Mutating a nanobody against a FeoA-like domain

The surface this nanobody covers combines a helix bearing charged side chains and a methionine with neighboring strands and a loop that present tyrosine, leucine and more charged groups. It belongs to a ferrous iron transporter FeoA-like domain-containing protein from Bacillota. All structures and binding outcomes here are computational predictions, and none is measured.

Target: MKTLKEAKVKETVIVTAVHGSGAIKRRVMDMGITKGVQIYVRKVAPLGDPIEITVRNYELSIRKADAEIIQVETA

Starting nanobody: QVQLQESGGGLVQAGGSLRLSCAASGRTSSLRAMGWFRQAPGTEREFVAAITLRDDYAYYADSVKGRFTISIDKAKNTVYLQMNSLKPEDTAVYYCAARSAGYPDPEFQYWGQGTQVTVSS

Here is the predicted structure of the unmutated complex.
Amino acid sequence: MKTLKEAKVKETVIVTAVHGSGAIKRRVMDMGITKGVQIYVRKVAPLGDPIEITVRNYELSIRKADAEIIQVETA
Amino acid sequence: QVQLQESGGGLVQAGGSLRLSCAASGRTSSLRAMGWFRQAPGTEREFVAAITLRDDYAYYADSVKGRFTISIDKAKNTVYLQMNSLKPEDTAVYYCAARSAGYPDPEFQYWGQGTQVTVSS
């Protein structure tokens, strides 16, 4: 299982699932990260956290811990 | 079913500050995120900042991080954008935008009419 945490810089991925429950899942989904959404990984900070992504027409800075619940496949 | 009204735009010198406001009215209980986009003449509309409404998580475009701060007053259904250290390249029409639950598409569905911000050198 590949998550957004394992995606590489300049990789485009597609969300296949958002795992978990509670507040973290709600936040991820409220930011528009849901099944079928395309994500482009723009850059990763030197320590691997945060991960900077583009979702259609907006940018997000996402923490490694949140990225772990976002299952993806390479587009 | 949701109306967005921006205010706070104007003319400011480089290095200055402005605070934008966006009040949401109508069927606001389904809103999940609110934020700001901007568009300069001859360019595509670009993302600036947004905040999730259930847990107040703010996120920003790279070009404004450290200079702009988004916040929410939930009692007033009003989102603010504090813009500091303004540069001429920040000159644009700023649009408030909102996204509601029940849409699988990550796009913002509701838009205000825009407020002009002009930063002179």
């Amino acid at each position: 299982m590949k998550t957004l945490k394992e995606a590489k810089v300049k990789e485009t991925v597609i969300v296949t699932a958002v795992h978990g429950s509670g507040a973290i899942k709600r936040r991820v989904m409220d930011m528009g990260i849901t099944k079928g959404v395309q994500i482009y990984v723009r850059k990763v900070a030197p320590l691997g956290d945060p991960i900077e992504i583009t979702v259609r027409n907006y940018e997000l800075s996402i923490r490694k811990a949140d990225a772990e619940i976002i299952q993806v496949e390479t587009a | 079913q949701v109306q967005l009204q921006e205010s706070g735009g104007g003319l400011v010198q480089a290095g200055g500050s402005l605070r934008l406001s966006c009040a949401a009215s109508g069927r606001t209980s389904s809103l999940r995120a609110m934020g700001w986009f901007r568009q300069a003449p001859g360019t595509e509309r670009e993302f600036v900042a947004a905040i999730t409404l259930r847990d107040d998580y703010a996120y920003y475009a790279d070009s404004v991080k450290g200079r702009f701060t988004i916040s929410i007053d939930k009692a007033k259904n009003t989102v603010y954008l504090q813009m500091n250290s303004l540069k001429p390249e920040d000159t644009a029409v700023y649009y408030c935008a909102a996204r509601s639950a029940g849409y699988p598409d990550p796009e913002f569905q509701y838009w205000g009419q825009g407020t002009q911000v002009t930063v002179s050198s």

Numbering is sequential along each chain, with no antibody scheme applied. Mutations are always in the binder, and the starting design is the first running best.

Relative to the running best, Arg32His in CDR1 with Tyr57Trp in CDR2 is predicted to weaken the association greatly. Arg32 rests against target Asp30, and Tyr57 against target Arg27 and Met31. The mutant has no reliable pose, so neither change can be singled out.

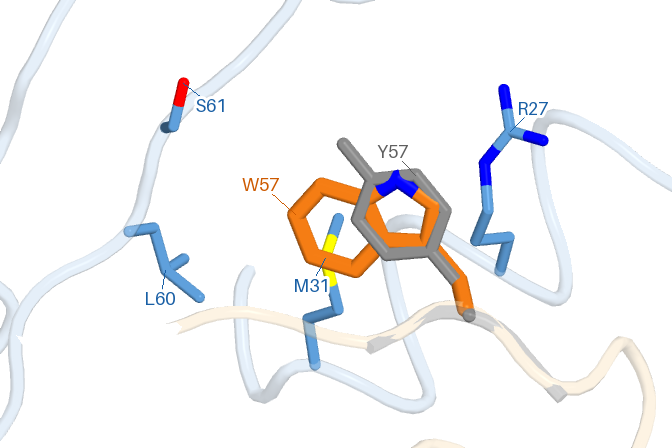
Tyr57Trp, laid onto the earlier pose near target Arg27 and Met31, with the old side chain gray, the new one orange and target residues blue. Throughout, dashed lines are the polar contacts of just the one model drawn; only those that persist from model to model count as bonds in the text.

For Arg54Asn in CDR2, modelled binding worsens. Arg54 forms a salt bridge with target Asp30 while lying against the like-charged Arg26. The mutant cannot be placed with confidence, but a short, neutral asparagine cannot supply that bridge, which probably matters more than any repulsion relieved.

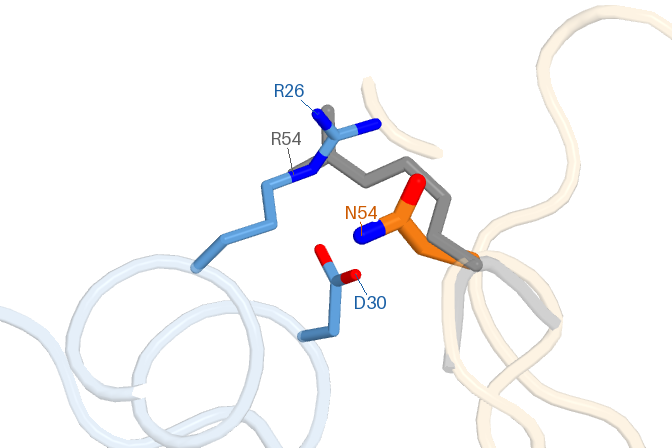
Arg54Asn beside target Arg26 and Asp30.

Arg32Asn with Tyr57Asp is expected to make the nanobody a much poorer binder. Smaller polar groups replace the side chains covering target Asp30, Arg27 and Met31. No dependable pose emerges to show which loss matters.

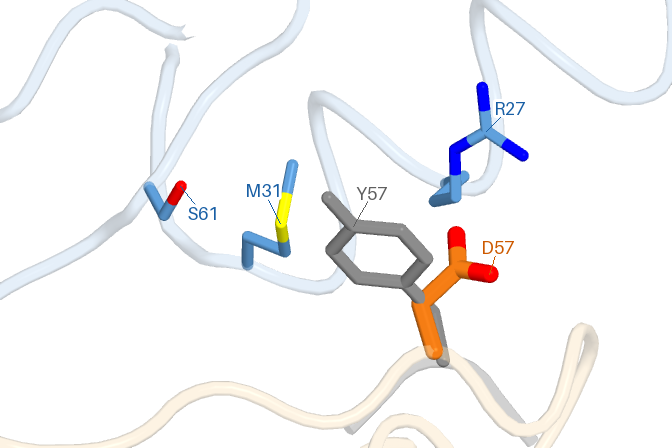
Tyr57Asp, laid onto the earlier pose near target Arg27 and Met31.

If Asp105Tyr and Pro106Asn are built into CDR3, the target should find an essentially unchanged partner, by prediction. Position 105 loses its salt bridge to target Arg56. Asn106 keeps proline's contacts with target Gly32, Val37 and Arg56, drops Val55, and hydrogen bonds to Arg56, perhaps in compensation. Neither mutation is kept.

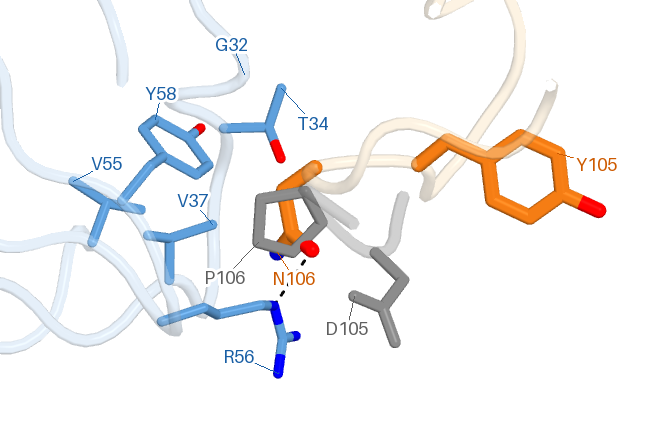
Pro106Asn and Asp105Tyr near target Gly32, Val37 and Arg56.

Phe108Ala in CDR3 sharply weakens the computed association. Phe108 lies against target Tyr58, and the alanine mutant has no trustworthy pose. A methyl group may be too small to support this part of the interface or the loop itself.

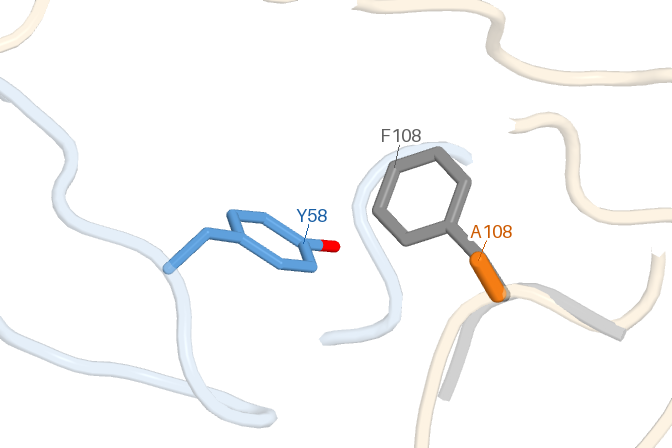
Phe108Ala beside target Tyr58.

With Ala33Met in CDR1 and Tyr57Met, predicted binding improves. Ala33 only grazes target Asp30, whereas Met33 reaches Met31 and Tyr58, nonpolar surfaces that suit its flexible chain. Met57 gives up Met31 and merely brushes Arg27. Elsewhere, binder Arg32 gains a salt bridge to Asp30, while binder Thr52 and Tyr59 lose some packing. Met33 is a plausible source of the gain, though it is not tested alone. This mutant becomes the running best.

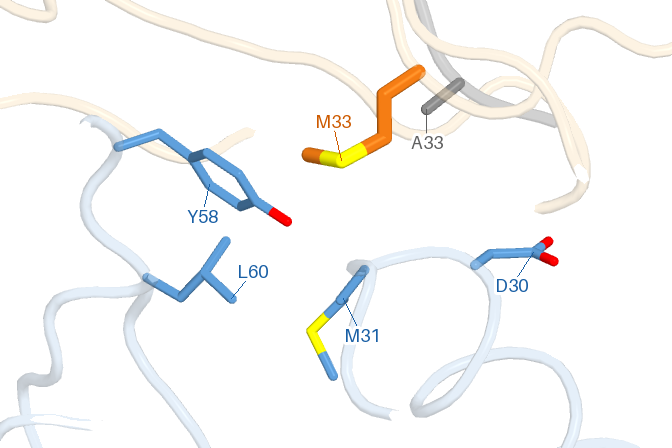
Ala33Met among target Asp30, Met31, Tyr58 and Leu60.

Relative to the new running best, Arg32Tyr makes a far poorer predicted binder. Tyrosine still lies against target Asp30 but cannot form the salt bridge. This single mutation suggests that the charge matters, in keeping with both earlier pairs that remove Arg32.

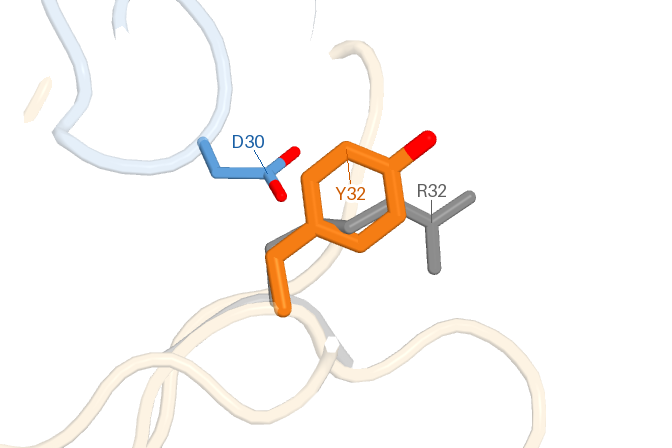
Arg32Tyr beside target Asp30.

Given Asp105Ser and Pro106Gly, the target is expected to find about as tight a partner as before. The salt bridge from position 105 to target Arg56 disappears, as does the backbone hydrogen bond from 106 to Tyr58, and proline's packing fades to glancing contact. This stretch of CDR3 apparently contributes little. The running best stays.

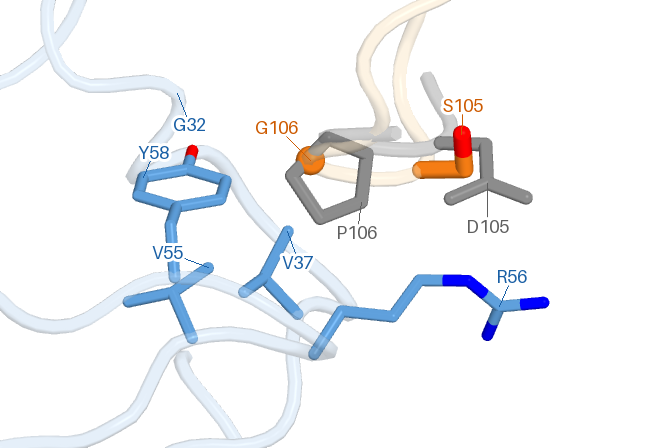
Pro106Gly and Asp105Ser near target Val37, Val55 and Arg56.

Tyr59Pro in CDR2 with Glu107Asp in CDR3 weakens the modelled association. Tyr59 spans target Met31, Leu60 and Ser61, while proline reaches only Leu60. Asp107 keeps the salt bridge to target Arg56 but loses the packing. Either shortening could be responsible, and a new backbone hydrogen bond between binder Asp62 and target Glu59 does not make up the difference.

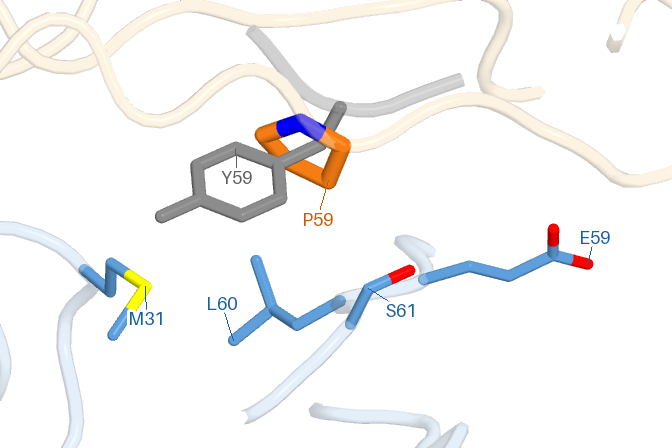
Tyr59Pro near target Met31, Leu60 and Ser61.

For Thr52Leu in CDR2 with Pro104Leu in CDR3, computed binding improves. Thr52 scarcely reaches the helix, but leucine settles against target Arg27, Asp30 and Met31, while binder Met33 loses its Met31 contact. Position 104 skims target Thr34 and Val37 before and after. The contacts point to better filling by Leu52, without isolating it. Both mutations join the running best.

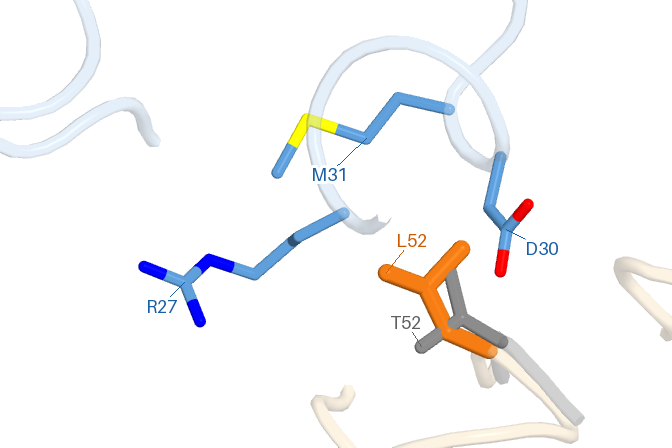
Thr52Leu against target Arg27, Asp30 and Met31.

Phe108Leu is predicted to make the nanobody a better binder. Leucine gives up the ring's contact with target Tyr58 and has no stable target contact of its own. Instead, binder Phe37 and Ala50 now meet Tyr58, and Met33 regains Met31. Some contacts go, including the salt bridge from binder Lys65 to target Glu52. Leucine may let Tyr58 settle closer while retaining bulk that alanine lacks, although alanine was tried in an earlier background. The mutation is carried forward.

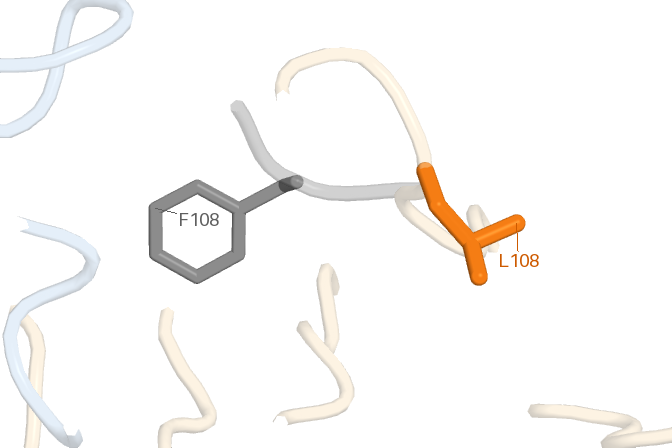
Phe108Leu, with the old binder laid onto the new pose and no target residue close enough to draw.

With Asp55Arg in CDR2 and the reversion Leu108Phe, the target is expected to find a much looser partner. Asp55's salt bridge to target Arg27 becomes a meeting of like charges. Phe108 returns to target Tyr58, and binder Phe37 and Ala50 lose it. The reversion undoes a known predicted gain, and repulsion probably adds to the cost.

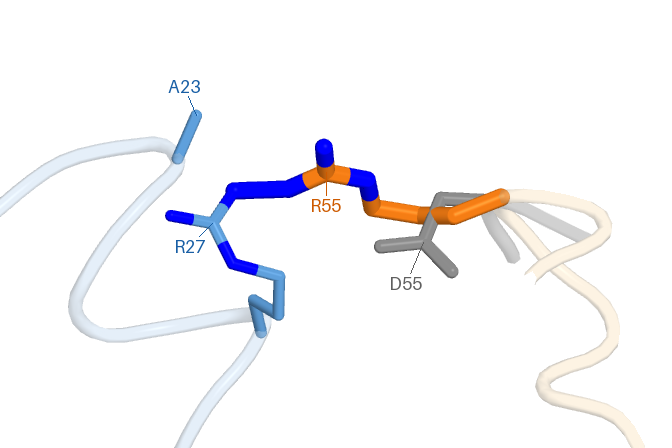
Asp55Arg near target Ala23 and Arg27.

Relative to the running best, Arg54Glu with Pro106Gln weakens the predicted association. Glu54 trades the salt bridge with target Asp30 for one with Arg26, and binder Asp55 loses its bridge to Arg27. Binder Arg99 also leaves target Arg56 and Tyr58. Position 106 now has no lasting contact as either residue, so the charge reversal is the likelier cause.

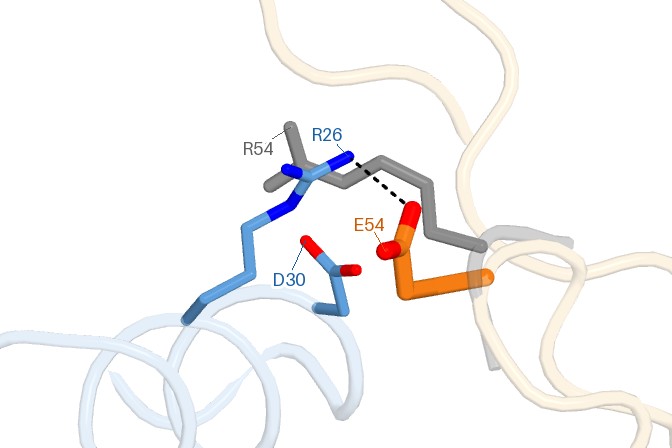
Arg54Glu beside target Arg26 and Asp30.

With Ala50Val and Tyr59Met in CDR2, modelled binding worsens. Ala50 sits against target Tyr58, which the larger valine only brushes. Met59 keeps tyrosine's contacts with target Leu60 and Ser61 and adds Met31. Valine may fit poorly or the ring may be missed, but the contacts do not settle it.

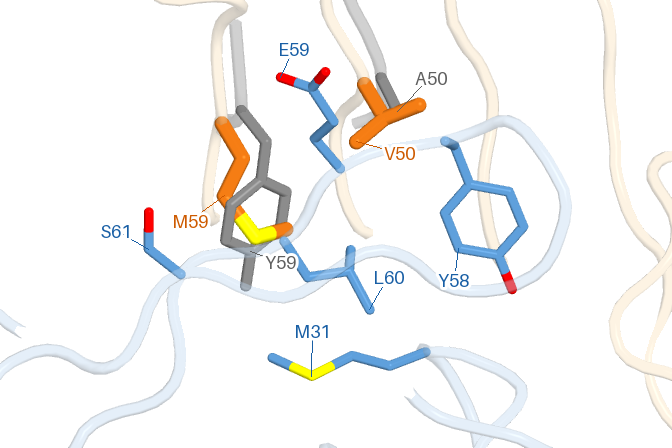
Tyr59Met and Ala50Val near target Met31, Tyr58, Leu60 and Ser61.

Arg99Gly with Leu104Asp, both in CDR3, yields a poorer binder in the prediction. Arg99 lies along target Arg56 and Tyr58 despite sharing Arg56's charge, and glycine removes nearly all that contact. Position 104 stays clear of the target. Binder Leu52 and Asp55 also lose their hold on Arg27, and Gln109 its hydrogen bond to Tyr58, suggesting a wider loosening.

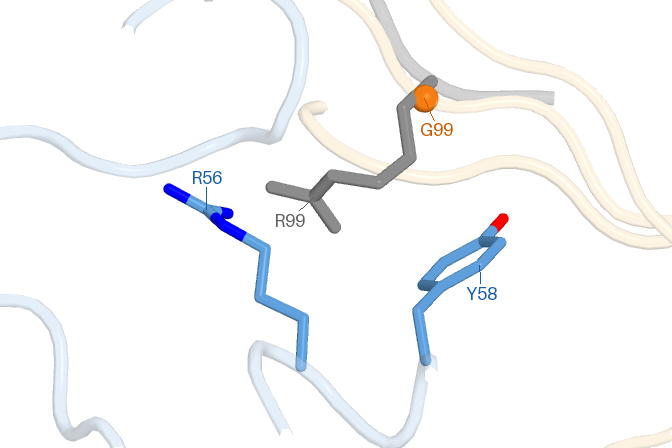
Arg99Gly near target Arg56 and Tyr58.

If Arg54Gln and Tyr59Arg are introduced, the target is predicted to find a far looser partner. The pair removes the charge facing target Asp30 and the ring covering Leu60 and Ser61. With no credible pose, their shares cannot be separated.

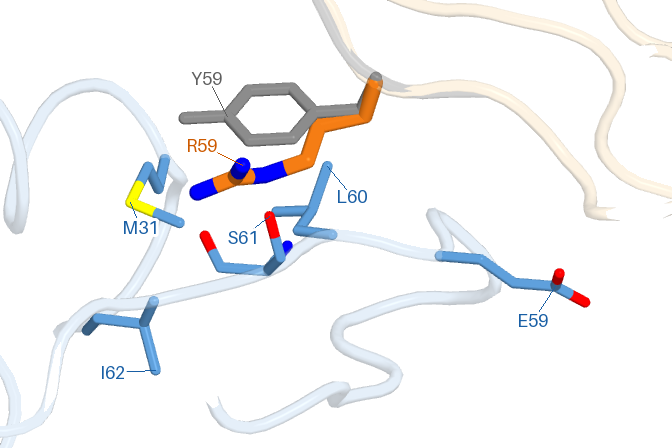
Tyr59Arg, laid onto the earlier pose near target Met31, Leu60 and Ser61.

The best design overall carries Ala33Met, Thr52Leu, Tyr57Met, Pro104Leu and Phe108Leu. Its modelled interface is confident, and its predicted binding is far better than the start's.

Final nanobody: QVQLQESGGGLVQAGGSLRLSCAASGRTSSLRMMGWFRQAPGTEREFVAAILLRDDMAYYADSVKGRFTISIDKAKNTVYLQMNSLKPEDTAVYYCAARSAGYLDPELQYWGQGTQVTVSS

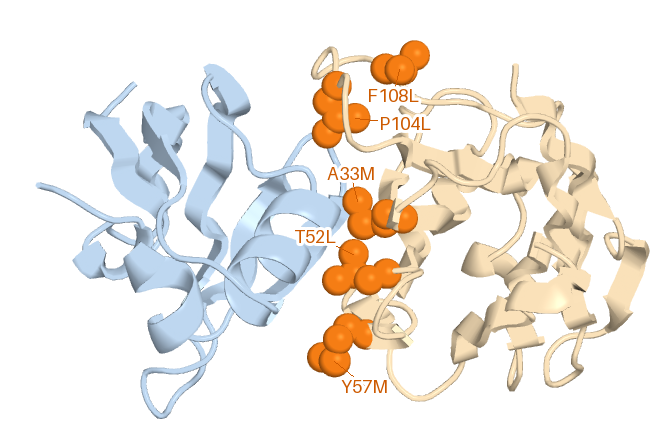
The final complex, with the target pale blue, the binder pale orange and side chains that differ from the start as orange spheres.

The predictions favor complementary charges along the target's helix: binder Arg32 and Arg54 for Asp30, and Asp55 for Arg27. Flexible nonpolar side chains suit the area around target Met31, with methionine at binder position 33 and leucine at 52. Target Tyr58 is surrounded by binder Met33, Phe37, Phe47, Ala50, Arg99 and Gln109, an arrangement that does best with leucine at 108. Binder Tyr59 covers target Leu60 and Ser61, and framework Asp62 pairs with Lys43. Positions 105 and 106 tolerate the paired changes tried.

The predictions argue against removing either arginine facing Asp30, or putting alanine or phenylalanine at 108. On weaker evidence from paired mutations, they also disfavor a positive charge at 55, valine at 50, glycine at 99 and replacing Tyr59.